# A minibinder against a TfoX N-terminal domain-containing protein

## The starting interface

The target was a TfoX N-terminal domain-containing protein from Steroidobacter agaridevorans.

Target sequence: MTRRTSKQDEFVEFVLEQMASAGQVRARRMFGGYGIYLAEHFVAIILNEKLFLKTDDSTQPEFEARGLKPLVFRMKTKQIPARYFEAPPEVFDDPEEMTRWLQLARTAAVRAKQDRKVRRAVEARSRGHKS

Starting design: NEEELYLEIFKVLVKEYDIEEIFEIFEIFKKKDKKKMKKIKNRILKLFKGNPKLYKKPIKNFFNSPDFSELELVIVDEEQ

In silico complex, binder last:
């Protein structure tokens, strides 16, 4: 017997279908919405039936130039950027556009992971120097 | 003040972890997994330069506060 996972969300299923040619995609509930993985990379968020794609300093200008809105964490009255922006509307009509924009998100995720790895390696060398 | 300190702690958390990882940290604290909670608090503490005495208690208090437990992910409001 298949259990309803809170609600069947036609938007999430549609988005995953649009992403299918980009690779292995799956969704996981989080923060009142869904997180989306492309293979092992966390690349997107669905919130309030909108899709948001991971960005970094290299990719963010393309989103901003199109007037796409960012996602933020809200802690009481303060907001801190989450580095995710609305997907452009053409991704919903054109799977090739979905793939292109999703690959930008994957590239941002890969760079963020690599930057963290480099930072931690440099930090470890500094501390290990003092044995 | 305490509110500014919590904001600083959260900025460090968001810089060190992505949304997925922050969600998992959220679940760790909700489940009260003492070993993992301690590991996360210690990692955050190490990212603050200066006197660790100044940050150890604020970090503990932050993770026990509504500021953390009621954290939301929202779309930026455009205009008034």
């Amino acid at each position: 017997m298949t259990r309803r996972t809170s609600k069947q969300d036609e938007f999430v299923e549609f988005v995953l279908e649009q992403m299918a040619s980009a690779g292995q995609v799956r969704a996981r509930r989080m923060f009142g919405g869904y997180g989306i993985y492309l293979a092992e990379h966390f690349v997107a968020i669905i919130l309030n039936e909108k899709l948001f794609l991971k960005t970094d300093d290299s990719t963010q200008p393309e989103f901003e130039a199109r007037g796409l809105k960012p996602l933020v964490f809200r802690m009481k009255t303060k907001q801190i950027p989450a580095r995710y922006f609305e997907a452009p509307p053409e991704v919903f009509d054109d799977p090739e556009e979905m793939t292109r924009w999703l690959q930008l998100a994957r590239t941002a995720a890969v760079r963020a992971k690599q930057d963290r790895k480099v930072r931690r390696a440099v930090e470890a060398r500094s501390r290990g120097h003092k044995s | 003040n305490e509110e500014e300190l919590y904001l600083e702690i959260f900025k460090v958390l968001v810089k060190e972890y992505d949304i997925e990882e922050i969600f998992e940290i959220f679940e760790i604290f909700k489940k009260k997994d003492k070993k993992k909670m301690k590991k996360i608090k210690n990692r955050i503490l190490k990212l603050f330069k200066g006197n660790p005495k100044l940050y150890k208690k604020p970090i503990k208090n932050f993770f026990n506060s509504p500021d953390f437990s009621e954290l939301e992910l929202v779309i930026v409001d455009e205009e008034q």

The binder's first helix lay against target Phe73, Met75 and Ile80, and its second placed Ile19 among target Phe31, Phe42, Ile45, Phe73 and Tyr84. A short binder strand paired with the target backbone at Val72 and Arg74, while binder Glu16 formed salt bridges with target Arg119 and Arg120.

All structures were computed, and each change was judged by a predicted score for the interface rather than by measurement. Every variant was built on and compared with the working design, the best one up to that point.

## Helix 1 and the C-terminal tail

Changing binder Glu3 to Arg left the ranking essentially unchanged, and the change was not kept. The glutamate had no lasting contact, and the arginine only grazed target Lys76 and Thr77.

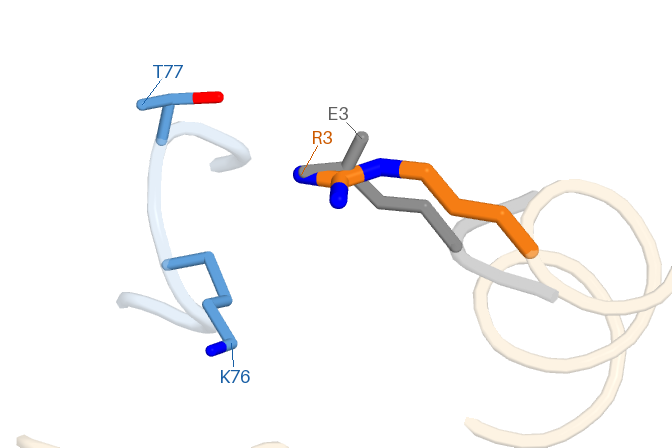
Binder Glu3 to Arg near target Lys76 and Thr77, with the old side chain in gray, the new one in orange and target residues in blue. Only one of the repeated predictions is pictured each time, with dashes for its possible hydrogen bonds; the text follows the consensus of the predictions, so the two can differ.

Binder Glu16 to Asp scored on a par with the working design and was set aside. The shorter acid kept both salt bridges to target Arg119 and Arg120 and added a backbone hydrogen bond to Arg120, but lay near the similarly charged target Glu123.

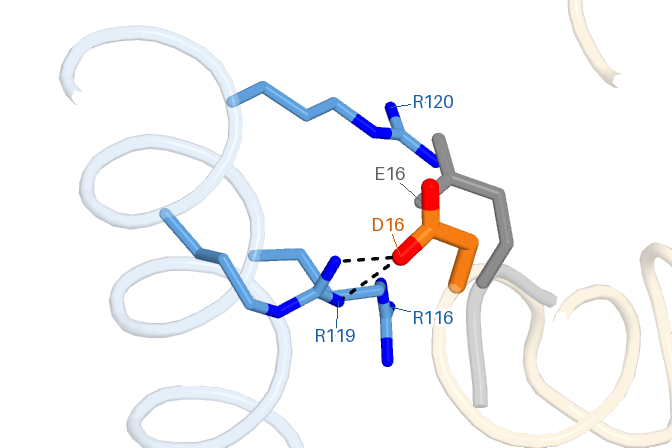
Binder Glu16 to Asp, with target Arg116, Arg119 and Arg120.

Binder Glu16 to Lys also ranked level and was not adopted. Both salt bridges disappeared, and a positive charge now sat beside target Arg119. These exposed ion pairs apparently contributed little in this design.

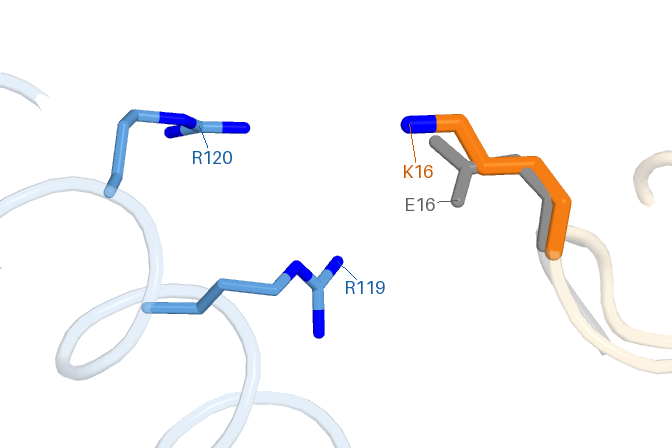
Binder Glu16 to Lys, with target Arg119 and Arg120.

A variant combining binder Phe10 to Asp with Val76 to Met underperformed in silico and was dropped. Asp10 formed a salt bridge with target Lys78 and still met Ile80, but lost the ring's contacts with Phe73 and Met75. Met76 stayed against target Pro70 and Val72, without the backbone hydrogen bond to Pro70. Replacing an aromatic ring with a charge on a nonpolar patch was the likelier cause, although neither change was tested alone.

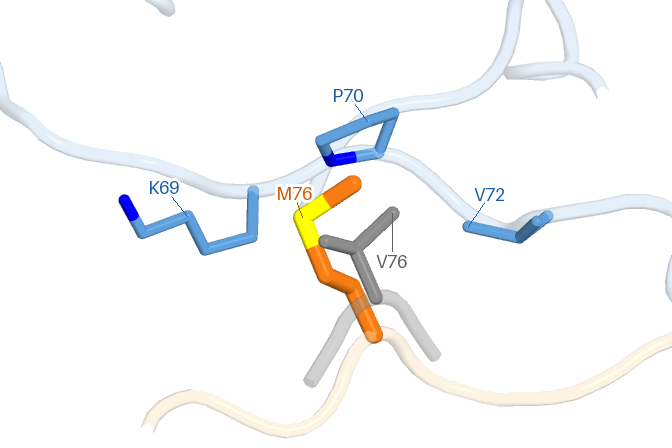
Binder Val76 to Met, with target Lys69, Pro70 and Val72.

Binder Glu78 to Asp made no appreciable difference and was not retained. The shorter side chain no longer reached target Lys69, and binder Val76 lost its backbone bond to target Pro70, suggesting that the tail's hold was dispensable.

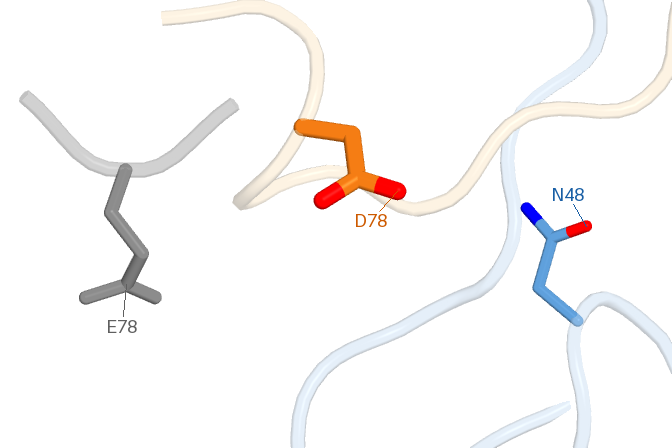
Binder Glu78 to Asp near target Asn48, with the old binder superimposed on the new pose.

## Polar contacts and the edges of the site

Together, binder Asp18 to Thr and Ile75 to Leu ranked far lower, and both were rejected. Thr18 gave up a salt bridge with target Lys54 and a hydrogen bond to Tyr84, leaving only a slight contact with Arg116. Leu75 remained against target Phe52 and Lys69 and also reached Glu86. Nearby, binder Ile19 lost target Phe31 and Ala82. This disturbance of the nonpolar center may have mattered, but the decline could not be assigned to either change.

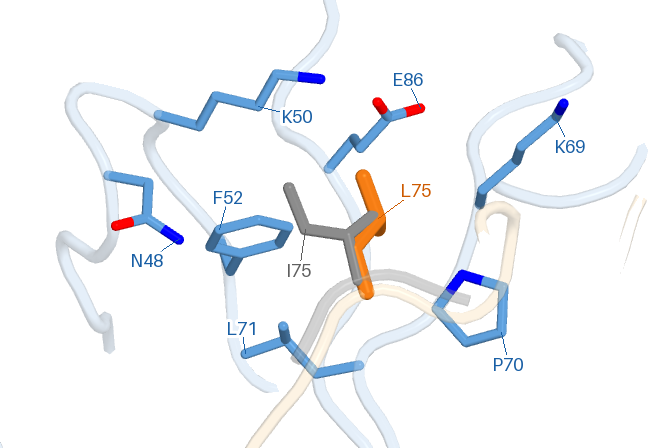
Binder Ile75 to Leu, with target residues including Phe52, Lys69 and Glu86.

Binder Glu20 to Arg with Arg43 to Gln performed comparably to the working design, which stayed in place. Arg20 preserved the hydrogen bond to target Tyr37 and the contact with Phe42, and extended to Met30 and Phe31. Gln43 removed a positive charge from beside target Arg120 but made no stable contact of its own.

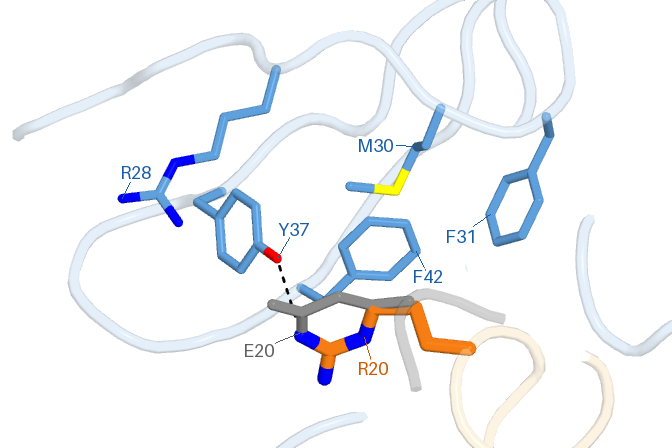
Binder Glu20 to Arg, with target Arg28, Met30, Phe31, Tyr37 and Phe42.

Binder Leu7 to Pro was neutral by the score and was not taken forward. Proline usually destabilizes a helix, but in the model it touched target Met75 and Lys78 as leucine had.

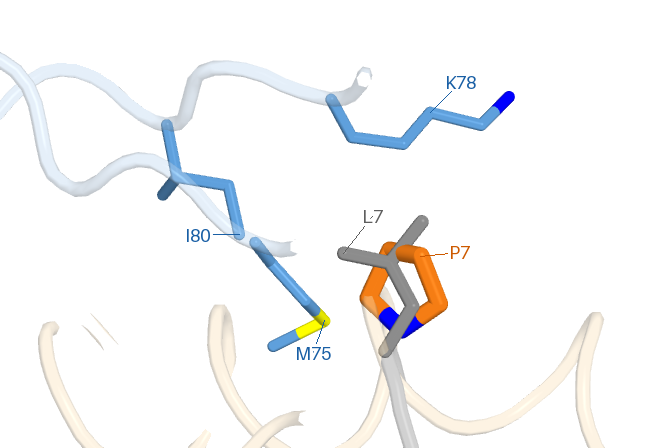
Binder Leu7 to Pro, with target Met75, Lys78 and Ile80.

With binder Lys11 changed to Asn, the ranking held steady, and lysine was kept. Both side chains rested on target Ile80, so that contact seemed to need neither length nor charge.

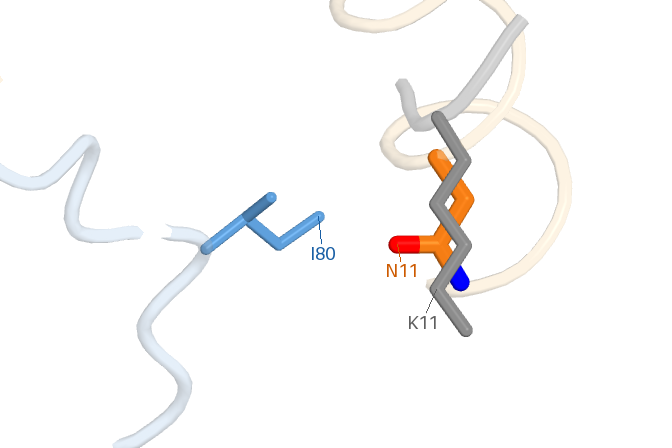
Binder Lys11 to Asn, with target Ile80.

## The Phe31 region and the paired strand

Binder Phe23 to Gln with Lys46 to Ser was superior by the score and became the working design. Phe23 had lain against target Arg28, Met30 and Phe31. Glutamine kept the last two and added a hydrogen bond to the Phe31 backbone, which a phenyl ring cannot make. Ser46 only brushed target Arg127, where lysine had made no persistent contact. The new bond was a plausible source of the gain, though removing a positive charge near the target's arginine-rich helix may also have helped.

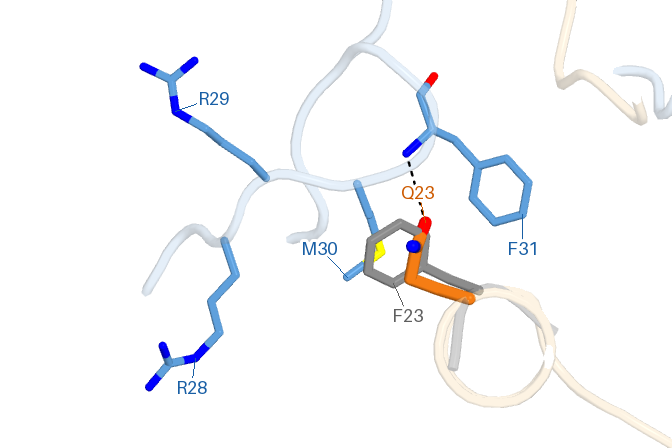
Binder Phe23 to Gln, with target Arg28, Arg29, Met30 and Phe31.

Binder Ile19 to Tyr ranked lower and was discarded. Tyrosine still met target Phe42, Ile45, Phe73 and Tyr84, but both it and binder Leu73 lost contact with target Phe31. The pocket probably suited a compact aliphatic group better than a large ring bearing a hydroxyl.

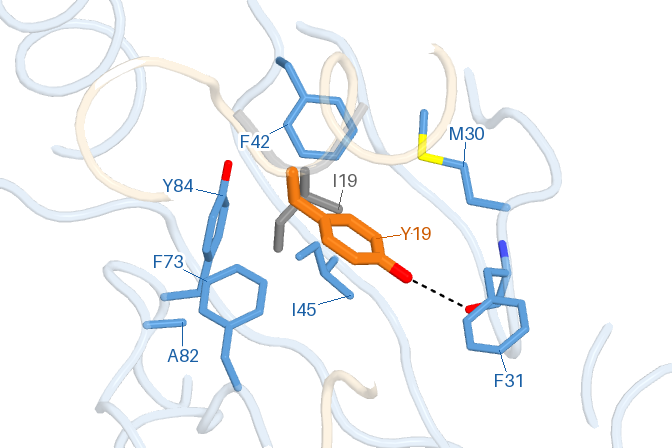
Binder Ile19 to Tyr, with target residues including Phe31, Phe42, Ile45, Phe73 and Tyr84.

Binder Leu71 to Gln underperformed by a wide margin and was rejected. Leucine had touched target Phe73 and Met75, whereas glutamine reached only Phe73. Binder Phe62 also lost target Met75, and binder Gln23 lost its hydrogen bond to target Phe31. A polar amide here likely disrupted the nonpolar cluster around Met75.

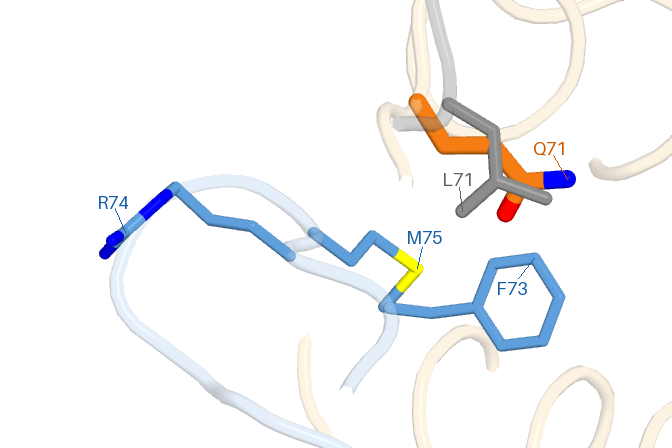
Binder Leu71 to Gln, with target Phe73, Arg74 and Met75.

Binder Val74 to Ile tied with the working design and was not kept. Both β-branched residues suit a strand, and isoleucine reproduced the backbone bond to target Val72 and the contacts with Val72 and Arg74.

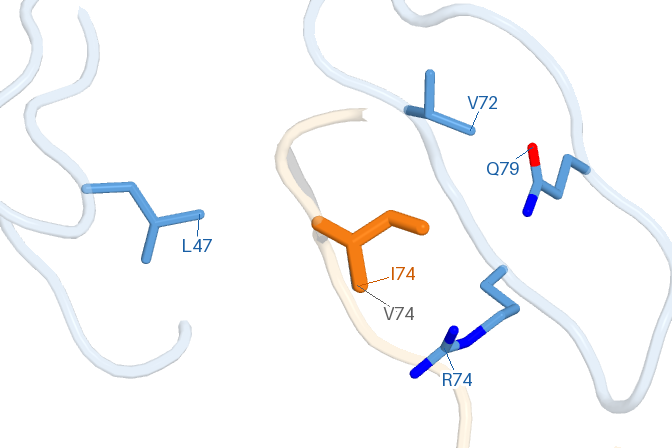
Binder Val74 to Ile, with target Leu47, Val72, Arg74 and Gln79.

## The target's arginine-rich helix and the binder's loops

Binder Lys15 to Gly with Asp18 to His ranked neither higher nor lower and was set aside. The backbone hydrogen bond from position 15 moved from target Arg83 to Arg119. His18 left target Lys54 and Tyr84 to lie against Ala112, Lys113 and Arg116, hydrogen bonding to the last. The aspartate's contacts were therefore replaceable, perhaps because new ones compensated.

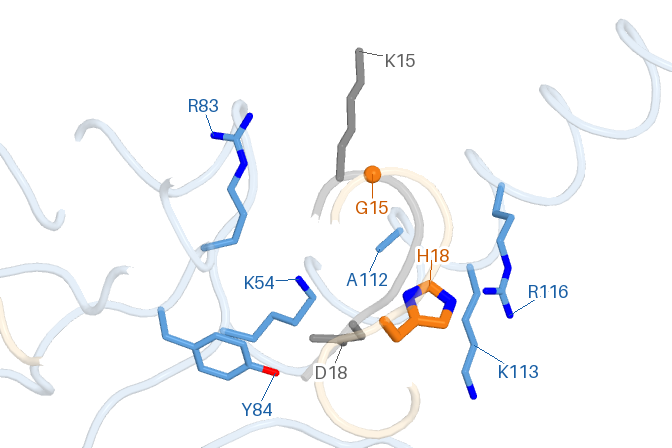
Binder Asp18 to His and Lys15 to Gly, with target Lys54, Arg83, Tyr84, Ala112, Lys113 and Arg116.

Changing binder Leu47 to Tyr outperformed the working design in silico and was carried forward. Leucine had scarcely reached target Glu123, whereas the longer tyrosine formed a hydrogen bond with target Arg119. Binder Glu16 and Tyr17 also gained contacts with target Arg120, and binder Glu21 with target Arg116. The tyrosine probably helped seat the binder along this helix.

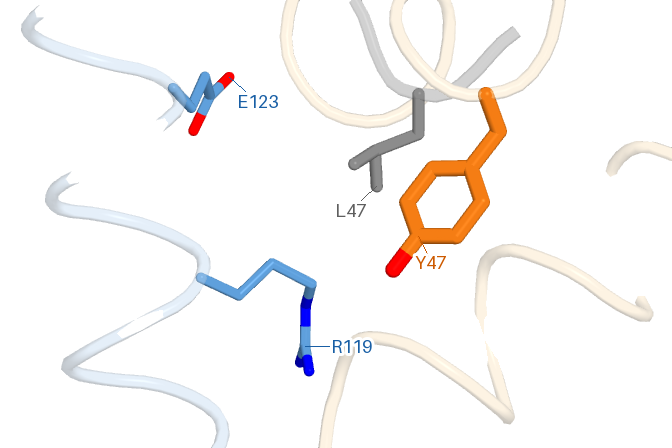
Binder Leu47 to Tyr, with target Arg119 and Glu123.

Binder Ile75 to Pro gave an equivalent ranking and was not adopted. Proline kept target Phe52 and exchanged Leu47, Asn48 and Lys50 for target Leu71. Binder Val76 regained its backbone bond to target Pro70, possibly offsetting the lost contacts.

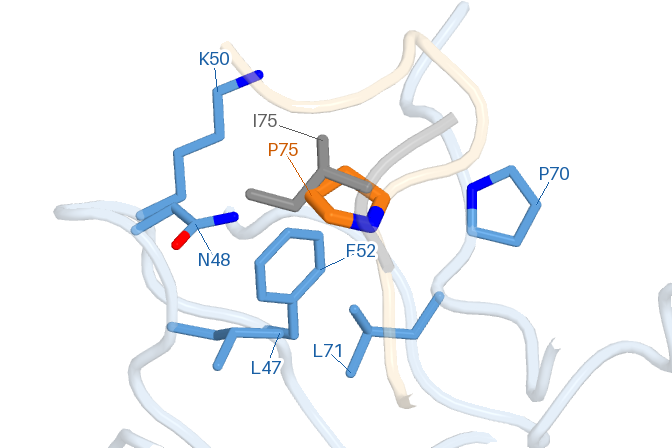
Binder Ile75 to Pro, with target Leu47, Asn48, Lys50, Phe52, Pro70 and Leu71.

## The Met75 patch and the loops beside the site

Binder Leu71 to Ile with Glu79 to Ser ranked higher and became the working design. Isoleucine kept target Met75 while giving up Phe73, and binder Phe10 gained a contact with target Arg74. Neither residue at position 79 engaged the target consistently. The branched side chain may have fitted better, but the contacts did not clearly explain the gain or separate the two changes.

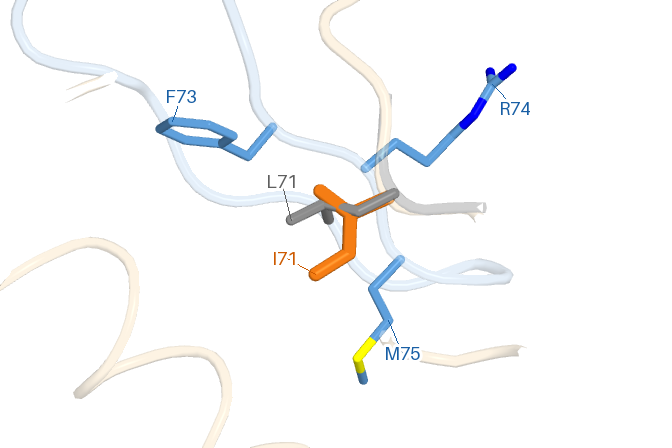
Binder Leu71 to Ile, with target Phe73, Arg74 and Met75.

Binder Tyr17 to Phe with Lys49 to Pro matched the working design and was not retained. Without the hydroxyl, the ring at position 17 only skimmed target Arg120, and Pro49 lost lysine's marginal contact with target Ser126. Both contacts appeared to be peripheral.

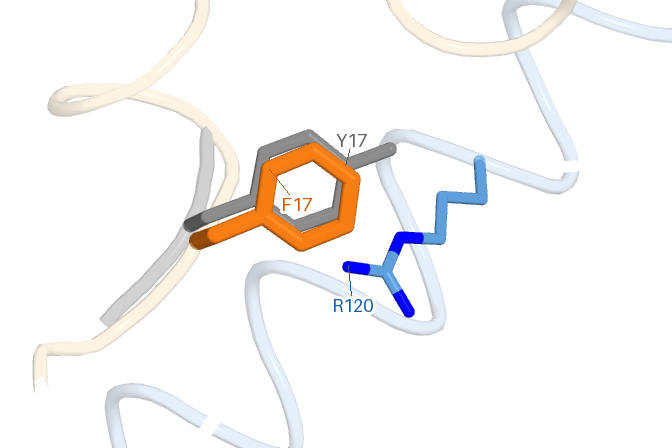
Binder Tyr17 to Phe, with target Arg120.

Binder Glu16 to Lys with Ile71 to Thr was inferior by the score and was dropped. Lys16 traded its bonds to target Arg119 and Arg120 for a salt bridge with Glu123 and a backbone bond to Arg116. Thr71, like the earlier glutamine, touched target Phe73 but not Met75, and binder Phe10 lost target Arg74 and Lys78. Because Lys16 alone had been neutral, threonine was the likelier cause, although that test preceded the introduction of binder Tyr47.

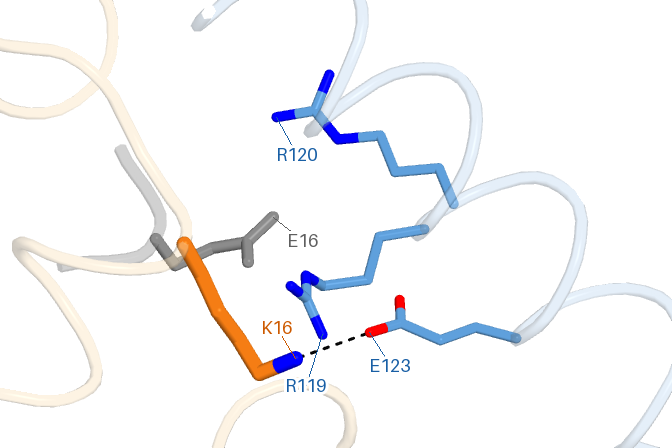
Binder Glu16 to Lys, with target Arg119, Arg120 and Glu123.

## The final design and the target's preferences

The best design carried Phe23 to Gln, Lys46 to Ser, Leu47 to Tyr, Leu71 to Ile and Glu79 to Ser. It ranked far above the starting design, and its interface was predicted with confidence.

Final design: NEEELYLEIFKVLVKEYDIEEIQEIFEIFKKKDKKKMKKIKNRILSYFKGNPKLYKKPIKNFFNSPDFSEIELVIVDESQ

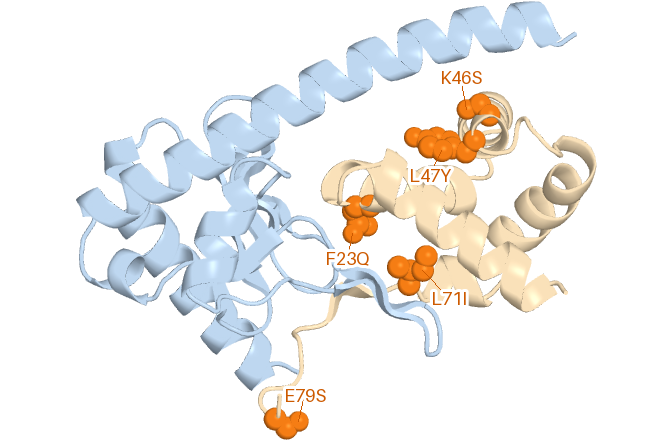
The final complex, with the target in pale blue, the binder in pale orange and side chains that differ from the start as orange spheres.

The predictions favored a nonpolar center: binder Ile19 in the pocket lined by target Phe31, Phe42, Ile45, Phe73 and Tyr84, an aliphatic residue at binder position 71 against target Met75, and probably binder Phe10 across target Phe73, Met75 and Ile80. Beside these, the binder strand stayed paired with target Val72 and Arg74.

At the rim, the predictions favored neutral hydrogen-bonding side chains: binder Tyr47 reaching target Arg119 and, less certainly, binder Gln23 reaching the target Phe31 backbone. Exposed salt bridges seemed to matter less, and binder positions 3, 7, 11, 74 and 78 tolerated the changes tried. The predictions argued against tyrosine at binder position 19, polar residues at 71, and the pairs Asp10 with Met76 and Thr18 with Leu75.